The target is a subtilisin inhibitor domain-containing protein from Streptomyces, or possibly one domain of it. The site is a surface of strands and adjoining loops, where exposed hydrophobic side chains sit beside polar and charged ones. The binder is an antibody Fv with a heavy chain (HC) and a light chain (LC).

Target sequence: MKKVAHLALAALTTVSLVGLASPSADAATKWYCSGNLTKRCISHSGAKVTVKFSNTTSKSAKGQFGVTCAGPDGQDAKVLKDGTIPGYDTFSKSYTCPKGFRDHATGWQMSNGKVYRTPELKF

Starting design: VH: QITLKESGPTLVKPTQTLTLTCTVSGFSLTKHDVNWIRQPPGKALEWLGVIFRRGKKDYNAAFMSRLTITKDNSKNQVVLTMNNMDPVDTATYYCARTTYIHSSAYIDYWGQGTLVTVSS VL: DIQMTQSPSSLSASVGDRVTITCKASQDIVFSLAWYQQKPGKAPKLLIYDATSRYTGVPDRFSGSGYGTDFTFTISSLQPEDIATYFCQQYLLWPLTFGQGTKLEIK

Predicted complex (target, then binder):
């Protein structure tokens, strides 16, 4: 992976950079978000889903943070973090939904016996 | 508004083939999966199989040599065929829909069920 | 296949009692677990999905907890209409599998 290719992405929809550095041309990422105390966002590029959990409070947010991909073969749930997001901090991670699980995806946080979610992302 | 209804014979003889039809209303078979589940009298629920919204199928390994699930999206029908029936297959048969909310696939609606008795 | 082991198999309690039923999965199912109520001669009804979420219209006395392999279903104050068999069910992977059920009776 070239760091330079990501920096050269600054020119949005740069056809030549996309053609030459085809990987990682994510200049126009659309995020779908929900929640207040933990702002929960999801986006995708192809089958690669990215979740982002932002703690908007001063208190640490402890829990499990993950993503579930779903499609005609069933569900595929992945724990991406089991731990703490410090106050005013953000956790983000990507996961590529397997073939057969690419109809939709949802990010989730399980804290204090409750599940909090991103909006549902349809591919 | 959302309904599933099982129909078909209530009595079959051993070795015969059972055919049950699940007629659905209030939702599209192109957007929800349909399961077949049975319950022998006084016993636990047993999952038989599923037909996914896009037509792919999956069967319980214990029954897969005898099971076929098909559907007709335009007729709102899902059909269970089970060959070589035996008295131990006496059960109430349910069709049940899987829904997806936030990518969580759970059963939210069941048919009323139909009791199928297998005896000589 | 994921085995669901439910306990107890039967339970007798008085109106107003707190009732607890447990369900264990043979492998990690995260929170992909449902609880159903089945009254005699009727189809099951969904009470709890995703281990802890009440389905629409389900009374507050019903709750679920747990994550991973160990799950608990609770009726905080038993009512006469709660006489039924209660089942857990996992839906992380096919085949879908059910607990064997808990028959709940009122003393």

Every structure and binding outcome here is computed, and none is measured. Numbering runs sequentially along each chain, without an antibody numbering scheme. Binder residues carry HC or LC, and unlabelled residues belong to the target. Each mutant is built on and compared with the reference, the best design up to that point.

## Mutant 1: HC 53 and 104

With R to K at HC position 53 and S to G at HC position 104, the binder is expected to bind less tightly. HC R53, in CDR-H2, forms a salt bridge with D103, whereas the lysine only rests against P72. HC 104 grazes Q75 either way, but nearby HC Y100 loses A70 and H104. The missing salt bridge is a plausible cause, though glycine could also loosen CDR-H3. The start remains the reference.

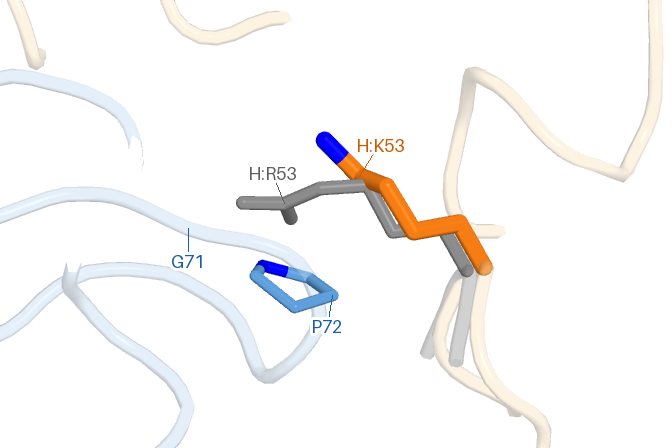
R to K at HC position 53, with the old binder laid onto the new pose, the old side chain gray, the new one orange, and target residues G71 and P72 blue. In every panel, a dashed line is a polar contact in that particular model; the discussion ignores those that don't recur across predictions.

## Mutant 2: LC 32

Here is the call for S to F at LC position 32: predicted binding is up sharply. The CDR-L1 serine hardly reaches Q75, while phenylalanine lies against both Q75 and A77. The ring probably covers strand surface that serine leaves open, outweighing the loss of some HC contacts. This mutant becomes the reference.

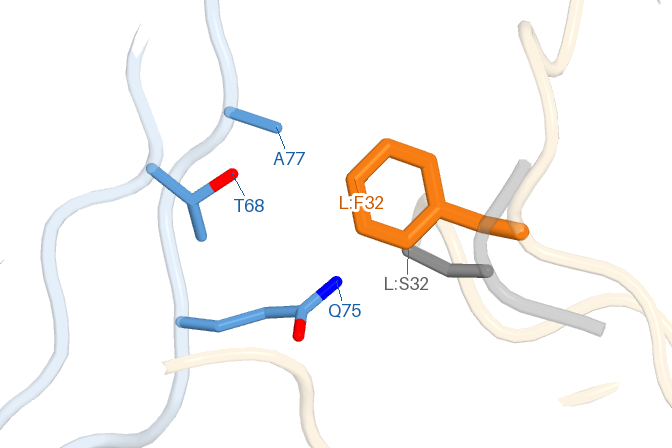
S to F at LC position 32, with T68, Q75 and A77.

## Mutant 3: LC 51 and 93

For the binder carrying A to M at LC position 51 and L to G at LC position 93, modelled association is favored over the reference. The CDR-L2 alanine has no stable contact, but methionine reaches M110 and G113. The CDR-L3 glycine only brushes K2, where leucine had no steady partner. Added hydrophobic packing is the likelier explanation, although neither mutation is tested alone. Both are carried forward.

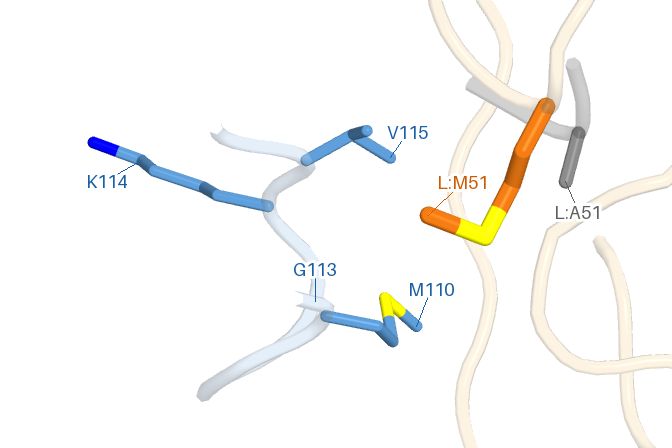
A to M at LC position 51, with M110, G113, K114 and V115.

## Mutant 4: HC 56

Between the reference and the mutant with K to H at HC position 56, neither is predicted to be the better binder. Histidine still sits against D73 but gives up lysine's salt bridge. That bridge comes and goes between models even with lysine present, suggesting it contributes little. Lysine stays.

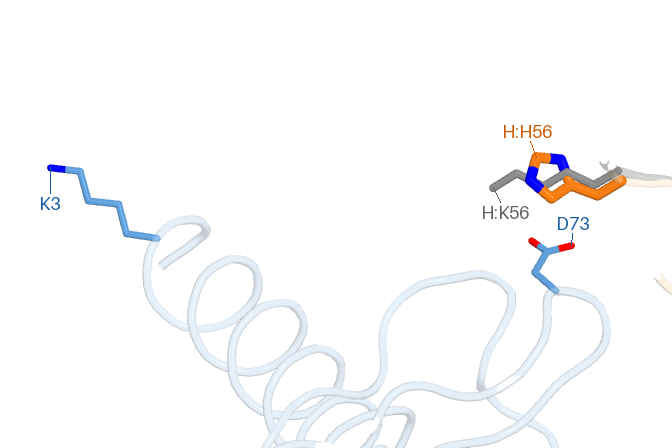
K to H at HC position 56, with K3 and D73.

## Mutant 5: LC 30 and 32

Following V to W at LC position 30 and F to W at LC position 32, predicted binding is reduced. LC W30 keeps Q64 but trades valine's contacts with W108 and M110 for V79. LC W32 touches A77 and W108, as phenylalanine does. Hydrogen bonds from LC D28 to Q64 and HC S103 to E120 also disappear. Two tryptophans may be too bulky for this stretch of CDR-L1, and neither is kept.

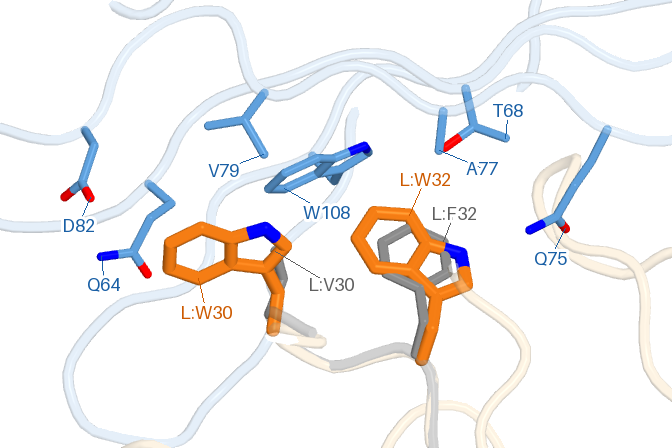
V to W at LC position 30 and F to W at LC position 32, with Q64, A77, V79 and W108.

## Mutant 6: HC 100 and LC 92

With Y to A at HC position 100 and L to T at LC position 92, the binder is expected to bind far less tightly. The CDR-H3 tyrosine lies against A70 and G74, while alanine holds no lasting contact. LC 92 only skims the target before and after. The binder shifts, and HC R53 loses its hold on G71, P72 and D103. Removing the ring plausibly unseats this region, but the threonine may share the blame. Both mutations are dropped.

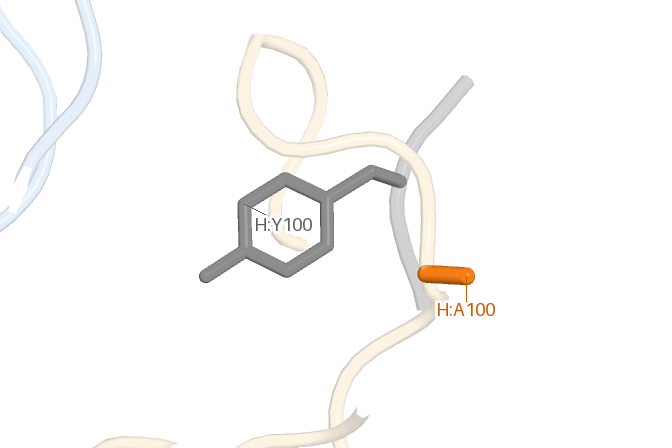
Y to A at HC position 100, with the old binder laid onto the new pose and no target residue close enough to draw.

## Mutant 7: HC 52

The call for F to R at HC position 52 is that computed binding is flat. Phenylalanine contacts M1, D73 and G74. Arginine keeps only D73 but adds a hydrogen bond to its backbone, apparently an even trade of packing for polar contact. The reference is unchanged.

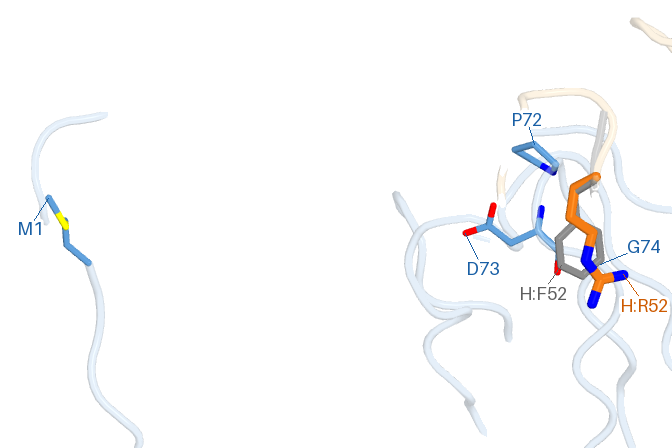
F to R at HC position 52, with M1, P72, D73 and G74.

## Mutant 8: HC 103 and LC 92

For the binder carrying S to R at HC position 103 and L to T at LC position 92, predicted association is strongly disfavored relative to the reference. HC S103 nestles against T68 and A105 and hydrogen bonds to H104, T106 and E120. Arginine merely grazes T106 and R117, and the binder shifts, suggesting that the long side chain cannot fit. LC 92 loses its faint contacts. That threonine also appears in mutant 6, so its part in either decline cannot be excluded. Neither mutation is kept.

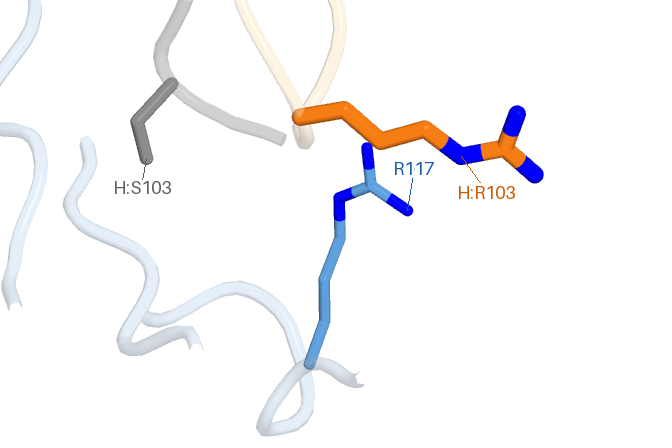
S to R at HC position 103, with R117 and the old binder laid onto the new pose.

## Mutant 9: HC 105 and LC 93

Of the reference and the mutant with A to Y at HC position 105 and G to P at LC position 93, neither is the better predicted binder. Tyrosine, like alanine, touches Q75 and hydrogen bonds to it through the binder's backbone, so the ring finds no new partner. Proline loses only a glancing contact with K2. The reference stands.

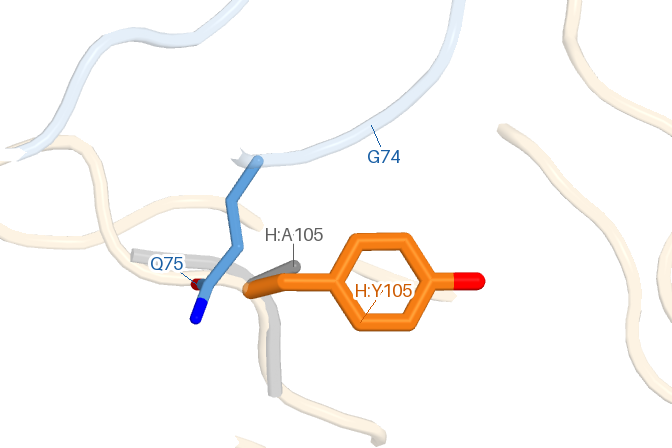
A to Y at HC position 105, with G74 and Q75.

## Mutant 10: LC 30

Following V to I at LC position 30, modelled binding is essentially unaltered. Isoleucine retains W108 and M110 while exchanging Q64 for V79. Either branched hydrophobic side chain seems to suit this patch, and valine stays.

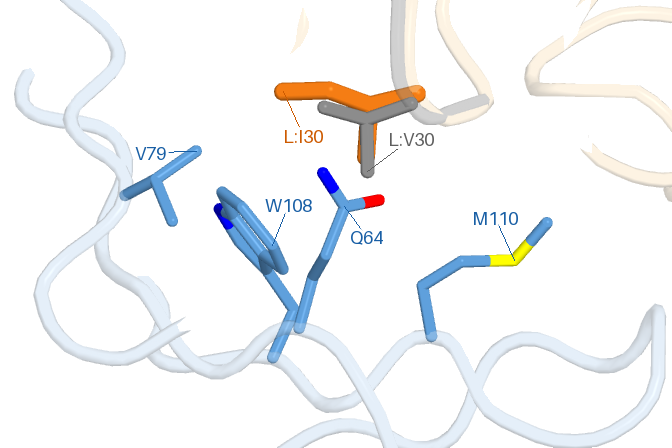
V to I at LC position 30, with Q64, V79, W108 and M110.

## Mutant 11: HC 103

With S to V at HC position 103, the binder is expected to bind about as tightly. Serine's hydrogen bonds vanish, but valine fits against T68, C69, A70, H104, A105, T106 and E120. Snug packing appears to compensate, so the hydroxyl looks dispensable. The reference keeps serine.

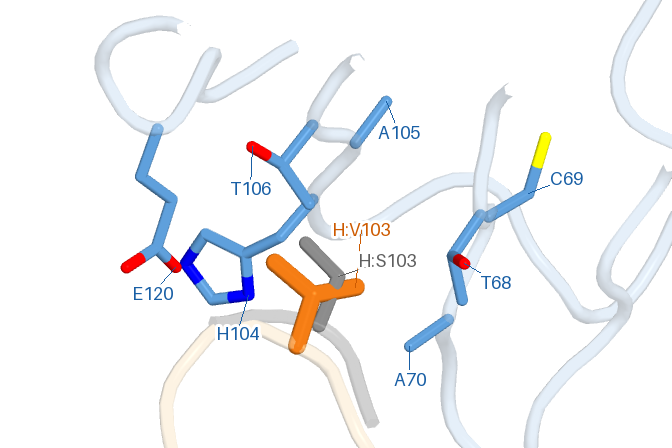
S to V at HC position 103, with T68, A70, H104, T106 and E120.

## Mutant 12: HC 106

The call for Y to I at HC position 106 is that predicted binding is up. Neither residue makes steady contact with the target, and the only gain is HC R53 settling against G71. The contacts do not really explain this result, though an indirect effect on the shape of CDR-H3 is possible. This mutant becomes the reference.

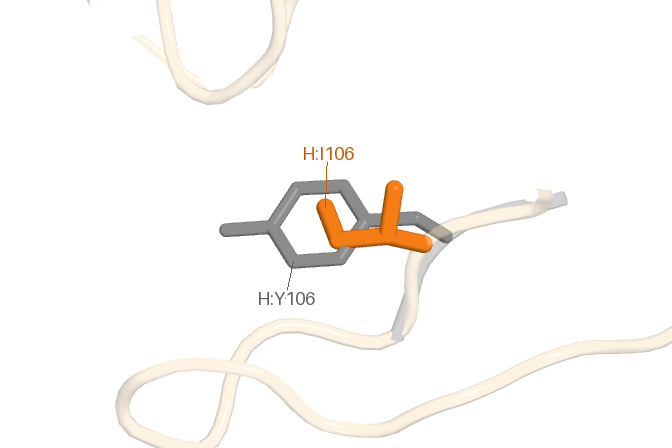
Y to I at HC position 106, with no target residue close enough to draw.

## Mutant 13: HC 105

For the binder carrying A to K at HC position 105, computed association is disfavored relative to the reference. Lysine keeps the backbone hydrogen bond to Q75 but leans on G74 instead. It and HC Y100 now hydrogen bond to the backbone of G71, while HC R53 loses G71 and HC Y100 loses G74. Since tyrosine is tolerated here in mutant 9, competition with HC R53 seems a likelier problem than size. Alanine stays.

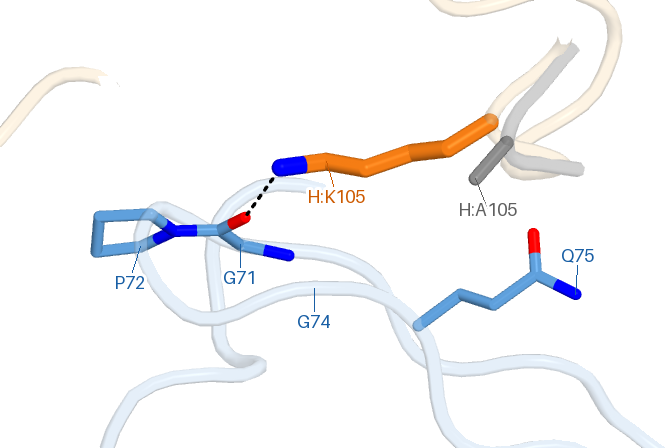
A to K at HC position 105, with G71, P72, G74 and Q75.

## Mutant 14: HC 103 and LC 30

Between the reference and the mutant with S to A at HC position 103 and V to I at LC position 30, the prediction favors neither. Alanine keeps T68 and A105 without serine's hydrogen bonds, and isoleucine again holds W108 and M110. Alanine adds no packing in compensation, which suggests that fit matters more than hydrogen bonding at HC 103. Neither mutation is adopted.

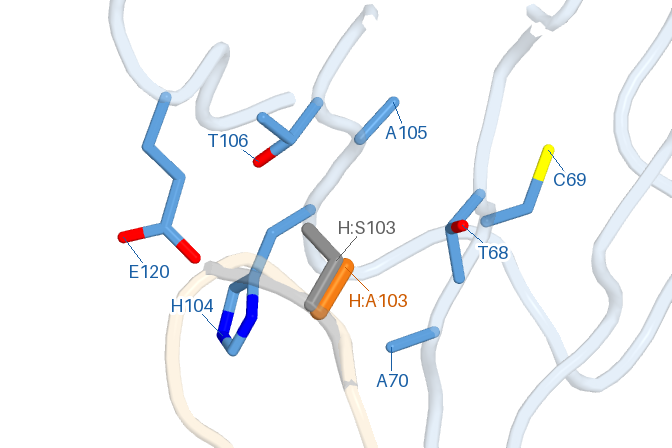
S to A at HC position 103, with T68, H104, A105, T106 and E120.

## Mutant 15: HC 103

Following S to H at HC position 103, predicted binding is reduced. Histidine stays in the pocket and hydrogen bonds to T106, but lacks serine's bonds to H104 and E120 and its contact with T68. Nearby, HC Y100 loses H104 and HC H102 loses its backbone bond to T106. Given that alanine and valine are tolerated, the ring probably crowds the site. Serine is retained.

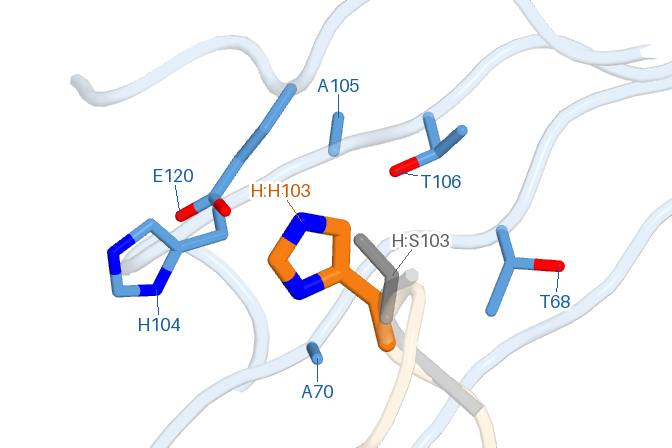
S to H at HC position 103, with A70, H104, A105, T106 and E120.

## Mutant 16: LC 92

With L to Y at LC position 92, the binder is expected to bind about as tightly. Leucine skims Q75 and A77, and tyrosine makes fuller contact with A77. That extra contact from CDR-L3 seems to add little, and leucine stays.

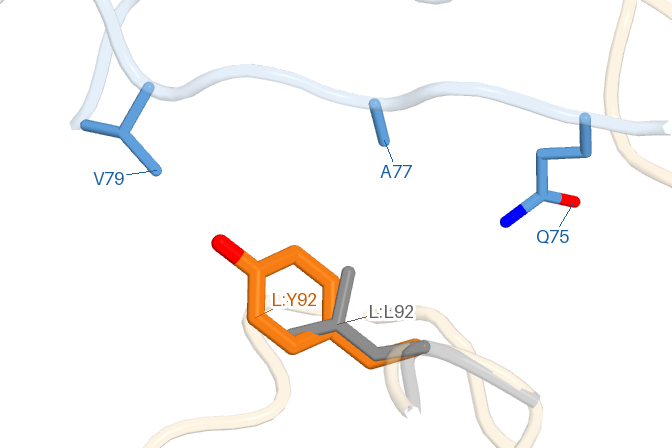
L to Y at LC position 92, with Q75, A77 and V79.

## Mutant 17: HC 52

The call for F to L at HC position 52 is that modelled binding is flat. Leucine keeps D73 but loses G74, and HC K56 lets go of D73. Together with mutant 7, this suggests that the target loop does not require an aromatic partner here. Phenylalanine stays.

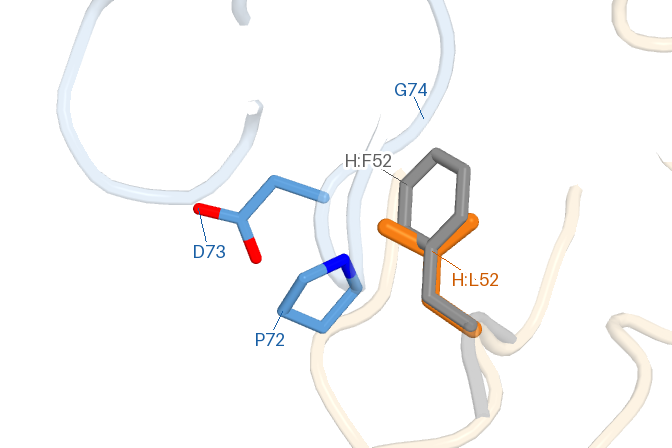
F to L at HC position 52, with P72, D73 and G74.

## What this target wants

The best design is mutant 12, predicted to bind far better than the start, with a confidently modelled interface. It carries LC F32, LC M51, LC G93 and HC I106.

Final design: VH: QITLKESGPTLVKPTQTLTLTCTVSGFSLTKHDVNWIRQPPGKALEWLGVIFRRGKKDYNAAFMSRLTITKDNSKNQVVLTMNNMDPVDTATYYCARTTYIHSSAIIDYWGQGTLVTVSS VL: DIQMTQSPSSLSASVGDRVTITCKASQDIVFFLAWYQQKPGKAPKLLIYDMTSRYTGVPDRFSGSGYGTDFTFTISSLQPEDIATYFCQQYLGWPLTFGQGTKLEIK

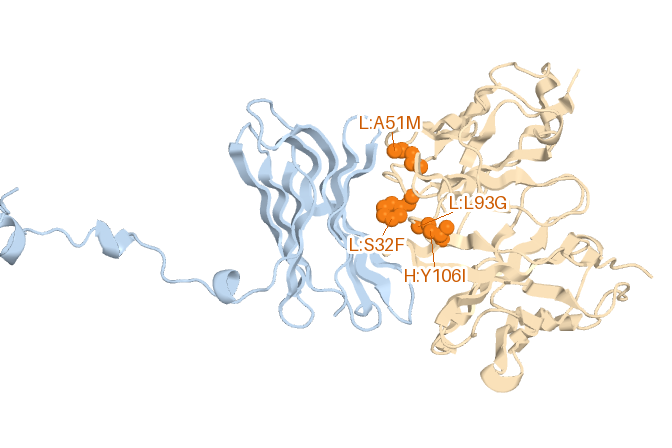
The whole final complex, with the target pale blue, the binder pale orange and the side chains that differ from the start as orange spheres.

On the light chain, the predictions favor hydrophobic cover for the strands around A77, W108 and M110. Phenylalanine at LC 32 gives the largest gain from a single mutation, and valine or isoleucine suits LC 30. Methionine at LC 51 extends the patch, although its benefit is seen only alongside LC G93. LC F31 and the salt bridge from LC D50 to R117 also belong to this face, but are never varied.

On the heavy chain, they favor a compact residue at HC 103, whether serine, alanine or valine, in the pocket by T68 and A105. They also support keeping HC R53 opposite D103 and the ring of HC Y100 against A70, though that evidence comes from paired mutations. Isoleucine is preferred to tyrosine at HC 106 despite having no steady contact, while HC 52 and HC 56 tolerate the substitutions tried.

The predictions argue against histidine and probably arginine at HC 103, lysine at HC 105, and paired tryptophans at LC 30 and 32. Threonine at LC 92 remains suspect. Overall, they favor added bulk where it covers open hydrophobic surface, and small side chains where the fit is already close.